# Reading a nanobody interface on the ClpXP protease specificity-enhancing factor

The surface this nanobody covers combines a short helix, neighbouring loops and nearby strands. It belongs to the ClpXP protease specificity-enhancing factor from Betaproteobacteria. All structures and binding effects here are computed, not measured in a laboratory.

Target sequence: MDKKKPYLIKAIYDWCLNENTTPFLTVRLNGKSVVPIQFINEAEITLNISASATNGLSFNENDISFKARFNGIEEYLSIDYIEITAIFSKEDGDGLLFEVNTNNESSKQNSYKNSHLKVIK

Starting nanobody: QVQLQESGGGLVQAGGSLRLSCAASGYTISSLDMGWYRQAPGKEREFVAAINRGGGTNYADSVKGRFTISRDNAKNTVYLQMNSLKPEDTAVYYCAAADVSEPRKYYWGQGTQVTVSS

The predicted pose of the binder on its target:
Amino acid sequence: MDKKKPYLIKAIYDWCLNENTTPFLTVRLNGKSVVPIQFINEAEITLNISASATNGLSFNENDISFKARFNGIEEYLSIDYIEITAIFSKEDGDGLLFEVNTNNESSKQNSYKNSHLKVIK
Amino acid sequence: QVQLQESGGGLVQAGGSLRLSCAASGYTISSLDMGWYRQAPGKEREFVAAINRGGGTNYADSVKGRFTISRDNAKNTVYLQMNSLKPEDTAVYYCAAADVSEPRKYYWGQGTQVTVSS
């Protein structure tokens, strides 16, 4: 994992807070992140990590951890930085994209189509 | 190693009810998040219902108000009560479990057929 990635994610998160916008994460699930069981069949998920949508949000060494409600039920999540494919402002559509190499073949299909996002390697 | 065995599937008339059971062995379900998925022919497997270790439940929009997931830790079994069944509920129903290991492990049952006739 690129050692700068956690810092870049935190920077965009903080930018969203300062602009009163909603930080969204996209995550390509590959077994390292902890998500509610209703999402385990998804290849990719998008999460609202704003202060109003989360409880106990923490940027740790290897993951972002928090609790969030899904249909009124609070669930624990741990999102491994290696599986994060983007962080962006919902309202602006601007942020950062990250390349995720999940195997030797590196299959970069059509992962995300926000025109304001830039891929970080 | 966790083994999951579904039962209770069958043929039922529209508007009827069925209760599915998922018996777990090799692990205590109190340490697992449990759920139900279903797959109709020619379609992708879809989420139906989940119950976490703390007893919190989640449902797909298509089954809310009709289906109820529950667990009995003493019997090591998870249930799906299905009421007001519709032909669209016809599918193979799979029990699923997730543990808290790293990397996280997921377990699937072999499935039980539910057929709802109109």

Numbering runs sequentially along each chain rather than following an antibody scheme. At the start, the binder's framework residues Tyr37, Phe47 and Trp108 lie against the target helix at Ile37, Gln38 and Ile40. Its CDR2 loop reaches target Glu75, while CDR3 meets target Val34 and Ile40.

Every swap is in the binder. Each variant is built from, and compared with, the best design so far, called the reference.

## 1. Y59W and P103Q

Problem: With Y59W in CDR2 and P103Q in CDR3, would you predict a stronger or weaker binder?

Solution: Much stronger, by prediction, and this variant becomes the reference. Tyr59 only grazes target Asn71, and Pro103 target Gly31; neither replacement keeps a steady contact. Elsewhere, binder Tyr37, Phe47 and Ala50 close around target Ile37, while binder Arg104 loses its hydrogen bonds to the target backbone. Better burial of Ile37 may help, but the swapped residues' own contacts do not explain the gain.

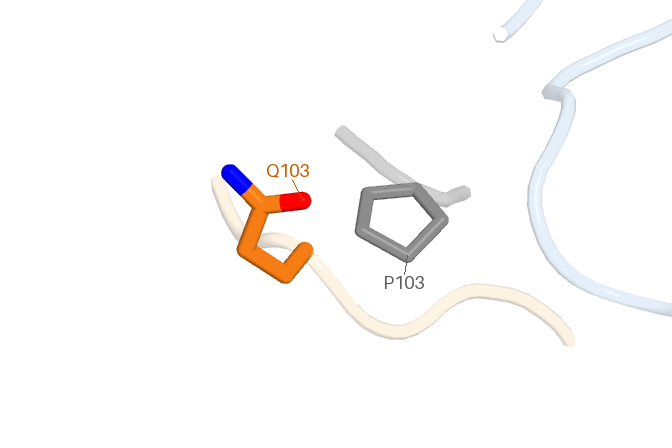
P103Q with the old binder laid onto the new pose, old side chain gray and new orange; target residues, blue in close-ups, are too distant to draw here. In every panel, a dashed line is a polar contact in that particular model; the discussion ignores those that don't recur across predictions.

## 2. A96F, A97S and Y106L

Problem: How do the CDR3 swaps A96F, A97S and Y106L affect predicted binding?

Solution: The variant probably underperforms the reference by far. No reliable complex emerges. In the reference, both alanines skim target Ile37, while Tyr106 rests against target Gly31 and Ile40 and hydrogen-bonds to the backbone of target Ser33. Leucine cannot make that bond, and phenylalanine may crowd the helix, but the effects are not separated here.

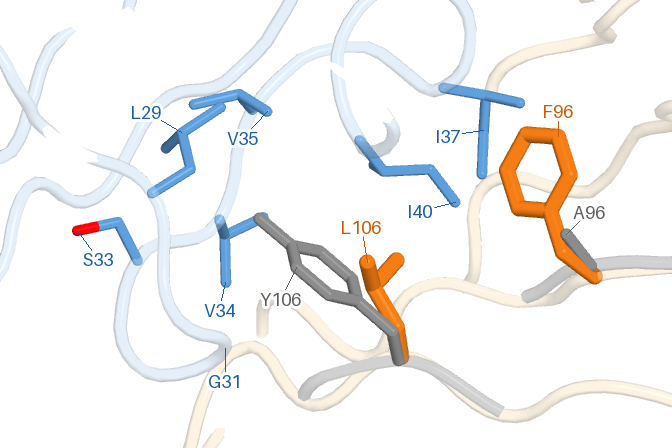
Y106L and A96F laid onto the earlier pose, near target Gly31, Ser33, Ile37 and Ile40.

## 3. K105T and Y106T

Problem: Can I order K105T with Y106T, both in CDR3, and expect to keep binding?

Solution: No, binding likely drops. Thr105 gives up the lysine's contact with target Gly31 and Lys32. Thr106 still touches target Ile40 but loses Gly31 and the Ser33 hydrogen bond. Binder Tyr37, Phe47 and Ala50 also release target Ile37. The shorter side chains seem unable to reach the target loop.

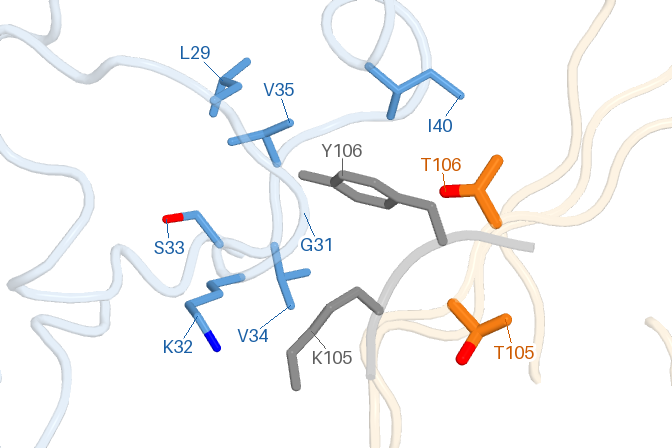
Y106T and K105T beside target Gly31, Lys32, Ser33 and Ile40.

## 4. G56Y and Y106M

Problem: If we make G56Y in CDR2 and Y106M in CDR3, do we lose predicted affinity?

Solution: Yes, predicted affinity falls sharply. The model finds no dependable placement. Gly56, at the edge of target Ile73, acquires a bulky ring, while position 106 loses its ring and hydrogen-bonding hydroxyl. Either change could be responsible.

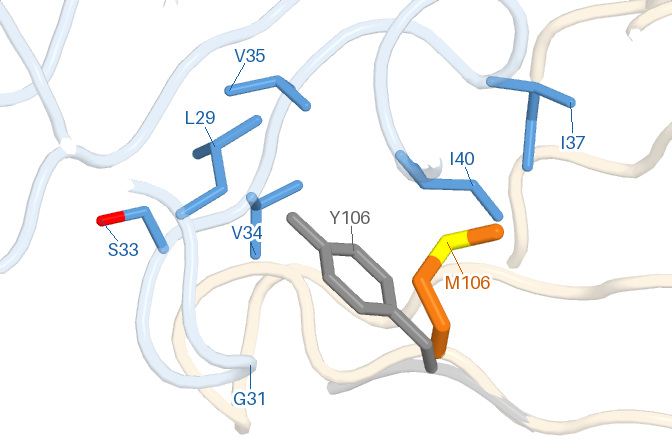
Y106M laid onto the earlier pose, near target Gly31, Ser33 and Ile40.

## 5. N58S and Y106M

Problem: Would you predict stronger or weaker binding with N58S in CDR2 and Y106M?

Solution: Much weaker, by prediction. Asn58 brushes target Gln38 and Asn71, and serine keeps only the light touch on Gln38. Met106 holds target Ile40 but loses Gly31 and the Ser33 hydrogen bond. This suggests that hydrophobic contact alone does not replace tyrosine, although Ser58 may share the blame.

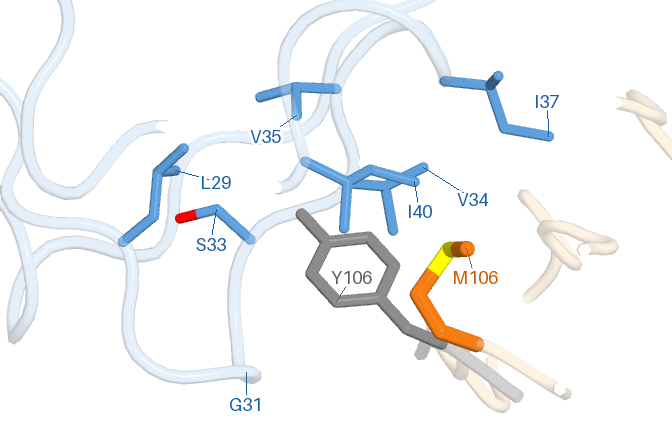
Y106M beside target Gly31, Ser33 and Ile40.

## 6. D33S, A50Y and V100T

Problem: Evaluate the predicted effect of D33S in CDR1, A50Y in CDR2 and V100T in CDR3.

Solution: The variant probably falls far short of the reference. Its placement is uncertain. Removing binder Asp33 should ease repulsion from target Glu75. However, tyrosine may not fit where Ala50 meets target Ile37, and threonine adds polarity where Val100 lies against target Val34 and Tyr76.

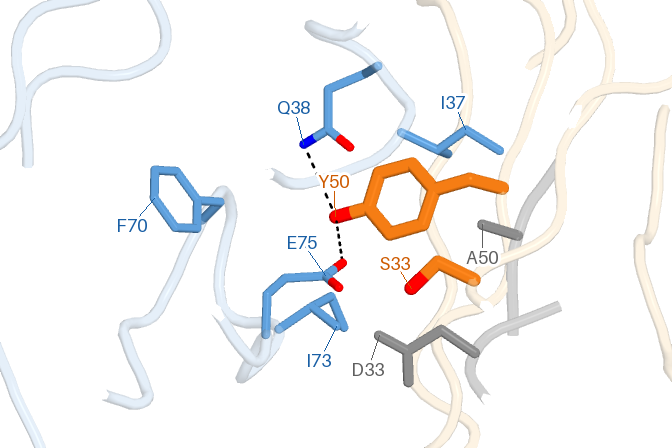
A50Y and D33S near target Ile37, Gln38 and Glu75.

## 7. A98M

Problem: Can I order A98M in CDR3 without expecting to lose binding?

Solution: No, binding likely drops steeply. Methionine presses against target Ile37, which Ala98 only skims, but binder Tyr37, Phe47 and Ala50 all lose their hold on that residue. The longer side chain seems to displace the packing around it, so a new contact can be a net loss.

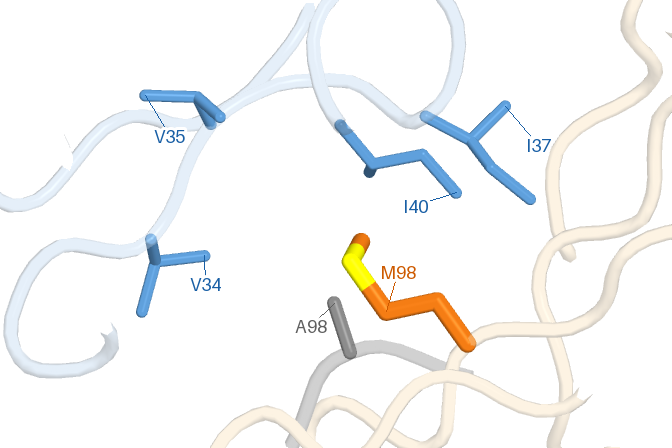
A98M beside target Val34, Val35, Ile37 and Ile40.

## 8. Y106L

Problem: If we make Y106L alone, do we lose predicted affinity?

Solution: Yes, predicted affinity falls heavily. Leucine keeps target Ile40 but loses Gly31 and the hydrogen bond to Ser33. Binder Asp33 and Tyr37 also stop packing against target Ile37, and new contacts from Asn58 and Ala98 do not compensate. This isolates position 106, where tyrosine apparently serves by bridging the target's helix and loop.

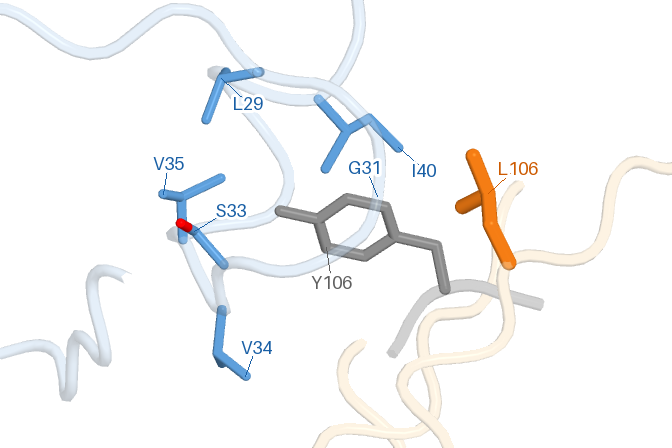
Y106L beside target Gly31, Ser33 and Ile40.

## 9. V100F

Problem: Would you predict that V100F in CDR3 makes a stronger or weaker binder?

Solution: Stronger, by prediction, and it becomes the reference. Valine touches target Val34 and Tyr76; phenylalanine keeps these and extends to Val35 and Leu77. The ring plausibly covers more of this hydrophobic patch between loop and strand. Binder Arg53 also meets target Tyr76 and Asn58 bonds to target Glu75, though some contacts elsewhere lapse.

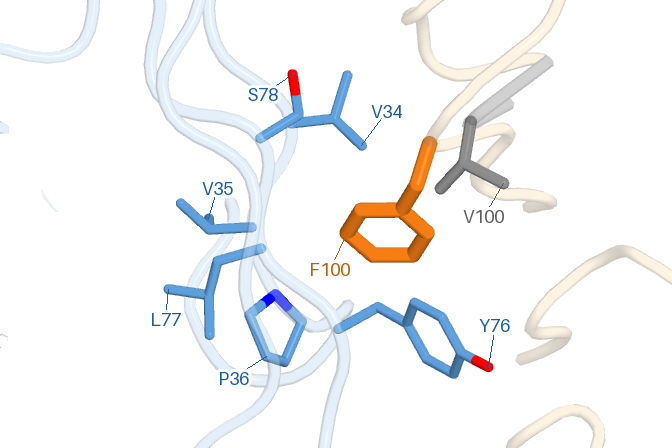
V100F among target Val34, Val35, Tyr76 and Leu77.

## 10. D33V, N52L and A96W

Problem: How do D33V in CDR1, N52L in CDR2 and A96W in CDR3 affect predicted binding?

Solution: The variant probably does far worse than the reference. It has no trustworthy docked position. Valine removes a negative charge near target Glu75, but leucine cannot reproduce the hydrogen bonds from Asn52 to Glu75 and the target's Glu74 backbone. Tryptophan may also be too large beside target Ile37.

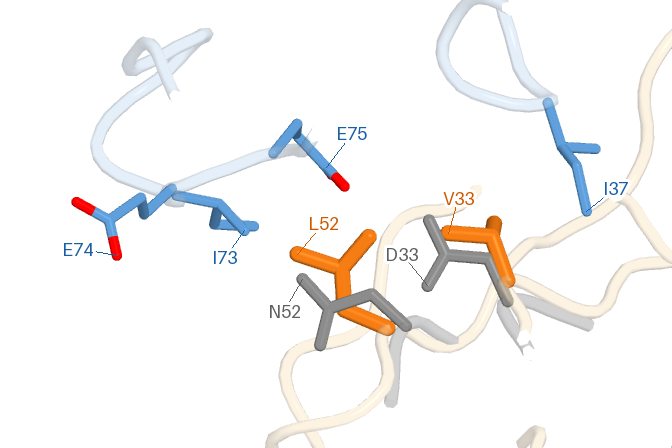
N52L and D33V laid onto the earlier pose, near target Ile37, Glu74 and Glu75.

## 11. N58H, W59Y and K105R

Problem: Can I order N58H and W59Y in CDR2, with K105R in CDR3, and expect to keep binding?

Solution: Yes, binding should improve, and this is the new reference. His58 keeps the asparagine's contact with target Gln38 and hydrogen bond to Glu75, then adds a bond to Gln38 and packing against Phe70 and Ile73. A polar ring seems suited to this mixed surface. The restored Tyr59 makes no lasting contact, and Arg105, like the lysine, only grazes target Val34. Histidine is the likeliest contributor, though it is not tested alone.

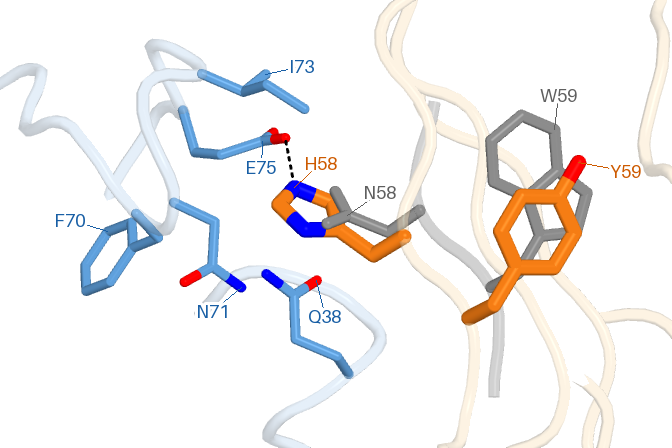
N58H and W59Y near target Gln38, Phe70, Ile73 and Glu75.

## 12. S31D and R104P

Problem: If we make S31D in CDR1 and R104P in CDR3, do we lose predicted affinity?

Solution: No, we are predicted to gain it, and the reference advances. Binder position 31 stays clear of the target. Arg104 forms a salt bridge with target Asp63 and a hydrogen bond with Ser78; proline trades these for snug contact with target Val34 and Ser78. Binder Phe100 now reaches Ser78 too. Proline may stiffen CDR3 usefully, but Asp31 could also contribute.

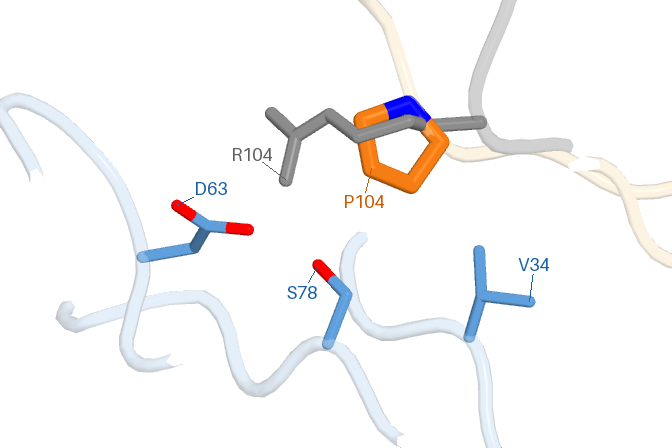
R104P beside target Val34, Asp63 and Ser78.

## 13. T57S

Problem: Would you predict a stronger or weaker binder with T57S in CDR2?

Solution: Neither; predicted binding is comparable, and the reference keeps Thr57. Both side chains just brush target Ile73, so threonine's extra methyl group appears to do little.

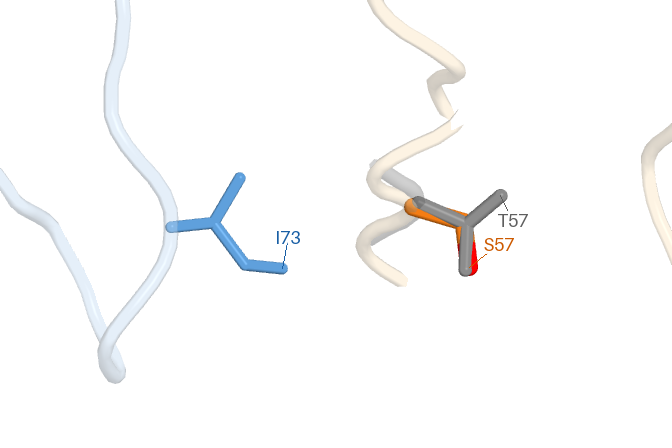
T57S beside target Ile73.

## 14. G56W, T57W and F100M

Problem: Evaluate the predicted effect of G56W and T57W in CDR2 with F100M in CDR3.

Solution: The variant probably trails the reference by a wide margin. The binder shifts, and neither tryptophan keeps even the former light contact with target Ile73. Met100 leaves target Val34, Tyr76, Leu77 and Ser78 for Phe24, while binder Tyr37, Phe47 and Ala50 lose target Ile37. Added bulk or the missing Phe100 ring could drive the move.

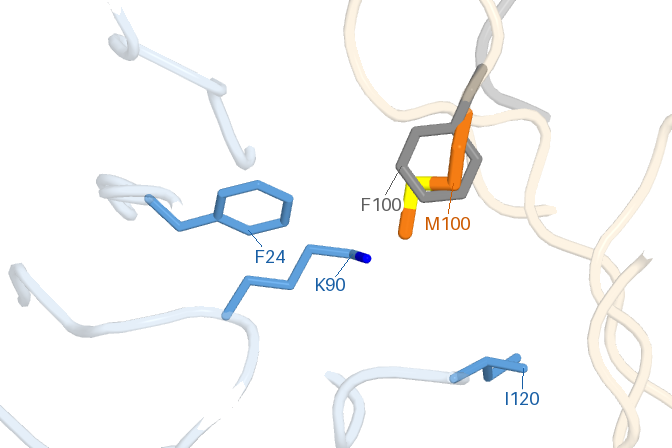
F100M with the old binder laid onto the new pose, near target Phe24, Lys90 and Ile120.

## 15. H58N and P104G

Problem: Can I order H58N in CDR2 with P104G in CDR3 without expecting to lose binding?

Solution: No, binding likely drops a long way. No convincing complex forms. Asparagine lacks the ring that meets target Phe70 and Ile73, and glycine replaces proline's contact with target Val34 and Ser78 with flexibility. Earlier references dock well with Asn58, so glycine or the combination is the likelier cause.

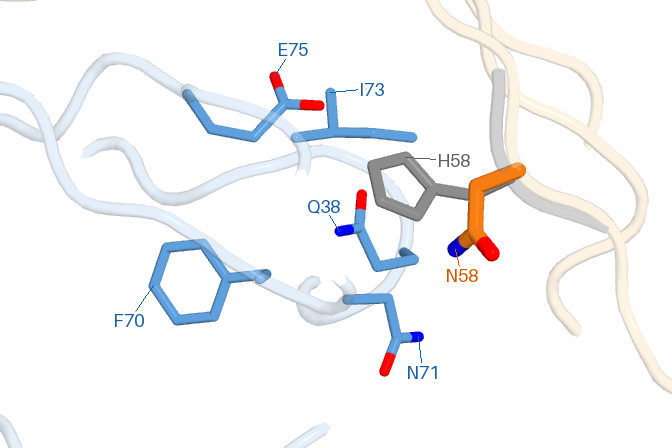
H58N laid onto the earlier pose, near target Gln38, Phe70, Ile73 and Glu75.

## 16. G56W and H58P

Problem: If we make G56W and H58P in CDR2, do we lose predicted affinity?

Solution: Yes, predicted affinity plunges. The binder cannot be placed reliably. Proline cannot supply histidine's hydrogen bonds to target Gln38 and Glu75, and may distort the binder's backbone. Tryptophan again adds bulk near target Ile73.

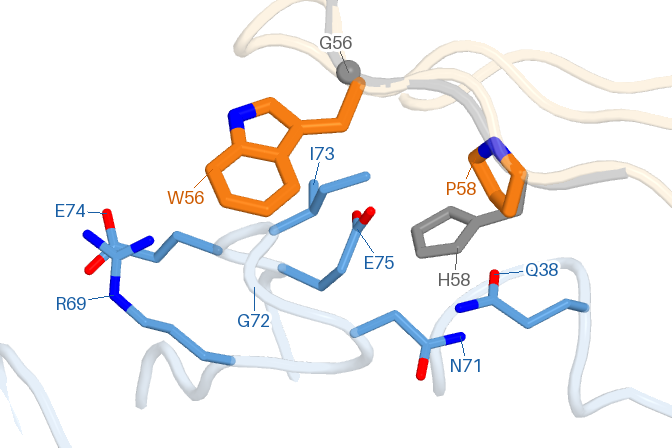
H58P and G56W laid onto the earlier pose, near target Gln38, Ile73 and Glu75.

## 17. P104I and Y106N

Problem: Would you predict stronger or weaker binding with P104I and Y106N in CDR3?

Solution: Far weaker, by prediction. The docking is unresolved. Tyr106 now lies against target Val34 and Ile40 and hydrogen-bonds to the backbone of Val35, a span probably beyond asparagine. Isoleucine keeps position 104 hydrophobic but removes proline's constraint on the loop.

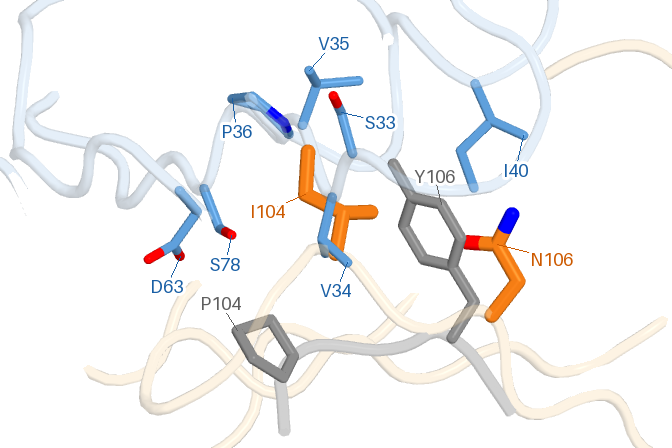
P104I and Y106N laid onto the earlier pose, near target Val34, Val35, Ile40 and Ser78.

## 18. H58L and R105L

Problem: How do H58L in CDR2 and R105L in CDR3 affect predicted binding?

Solution: The variant probably underperforms the reference badly. No credible binding mode appears. Leucine might suit target Phe70 and Ile73, but it cannot hydrogen-bond to Gln38 or Glu75. Arg105 hardly meets target Val34, making position 58 the likelier cause, though an indirect effect on CDR3 remains possible.

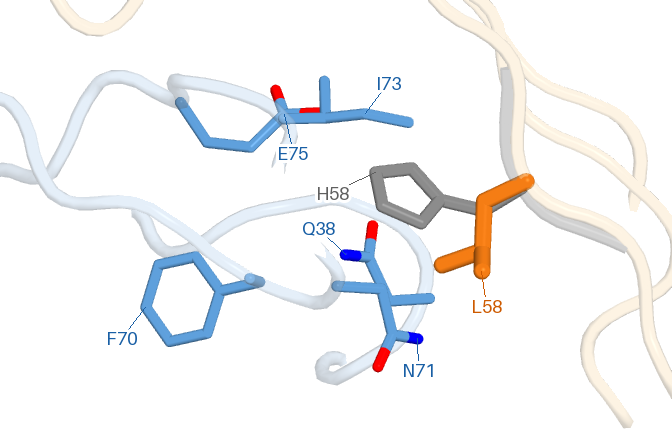
H58L laid onto the earlier pose, near target Gln38, Phe70, Ile73 and Glu75.

## What this target wants from a binder

The best design is variant 12, predicted to bind far better than the start, with a confidently modelled interface. It carries S31D, N58H, V100F, P103Q, R104P and K105R.

Final nanobody: QVQLQESGGGLVQAGGSLRLSCAASGYTISDLDMGWYRQAPGKEREFVAAINRGGGTHYADSVKGRFTISRDNAKNTVYLQMNSLKPEDTAVYYCAAADFSEQPRYYWGQGTQVTVSS

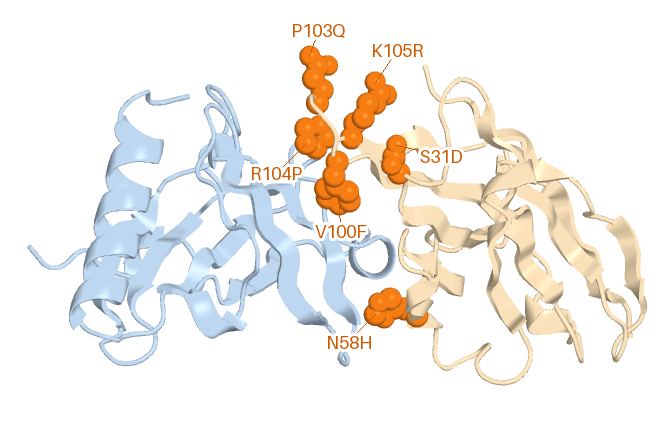
The whole final complex, target pale blue and binder pale orange, with side chains that differ from the start as orange spheres.

At the target helix, the predictions favor aromatic binder residues Tyr37, Phe47 and Trp108 against Ile37 and Ile40, with small Ala50 and Ala98 leaving them room. Tyr106 combines a packing ring with a hydrogen bond to the target loop, and every variant replacing it scores worse.

Across target Val34 and Tyr76 to Ser78, they favor an aromatic ring at binder position 100, with compact Pro104 alongside. Around target Gln38 and Glu75, they favor hydrogen-bonding side chains: Asn52, and His58, whose ring also covers target Phe70 and Ile73. Binder position 57 tolerates serine or threonine.

The predictions argue most directly against methionine at binder position 98 and leucine at 106. On weaker evidence from combined swaps, they also discourage bulky rings at 50, 56, 57 and 96, and nonpolar side chains at 52 and 58.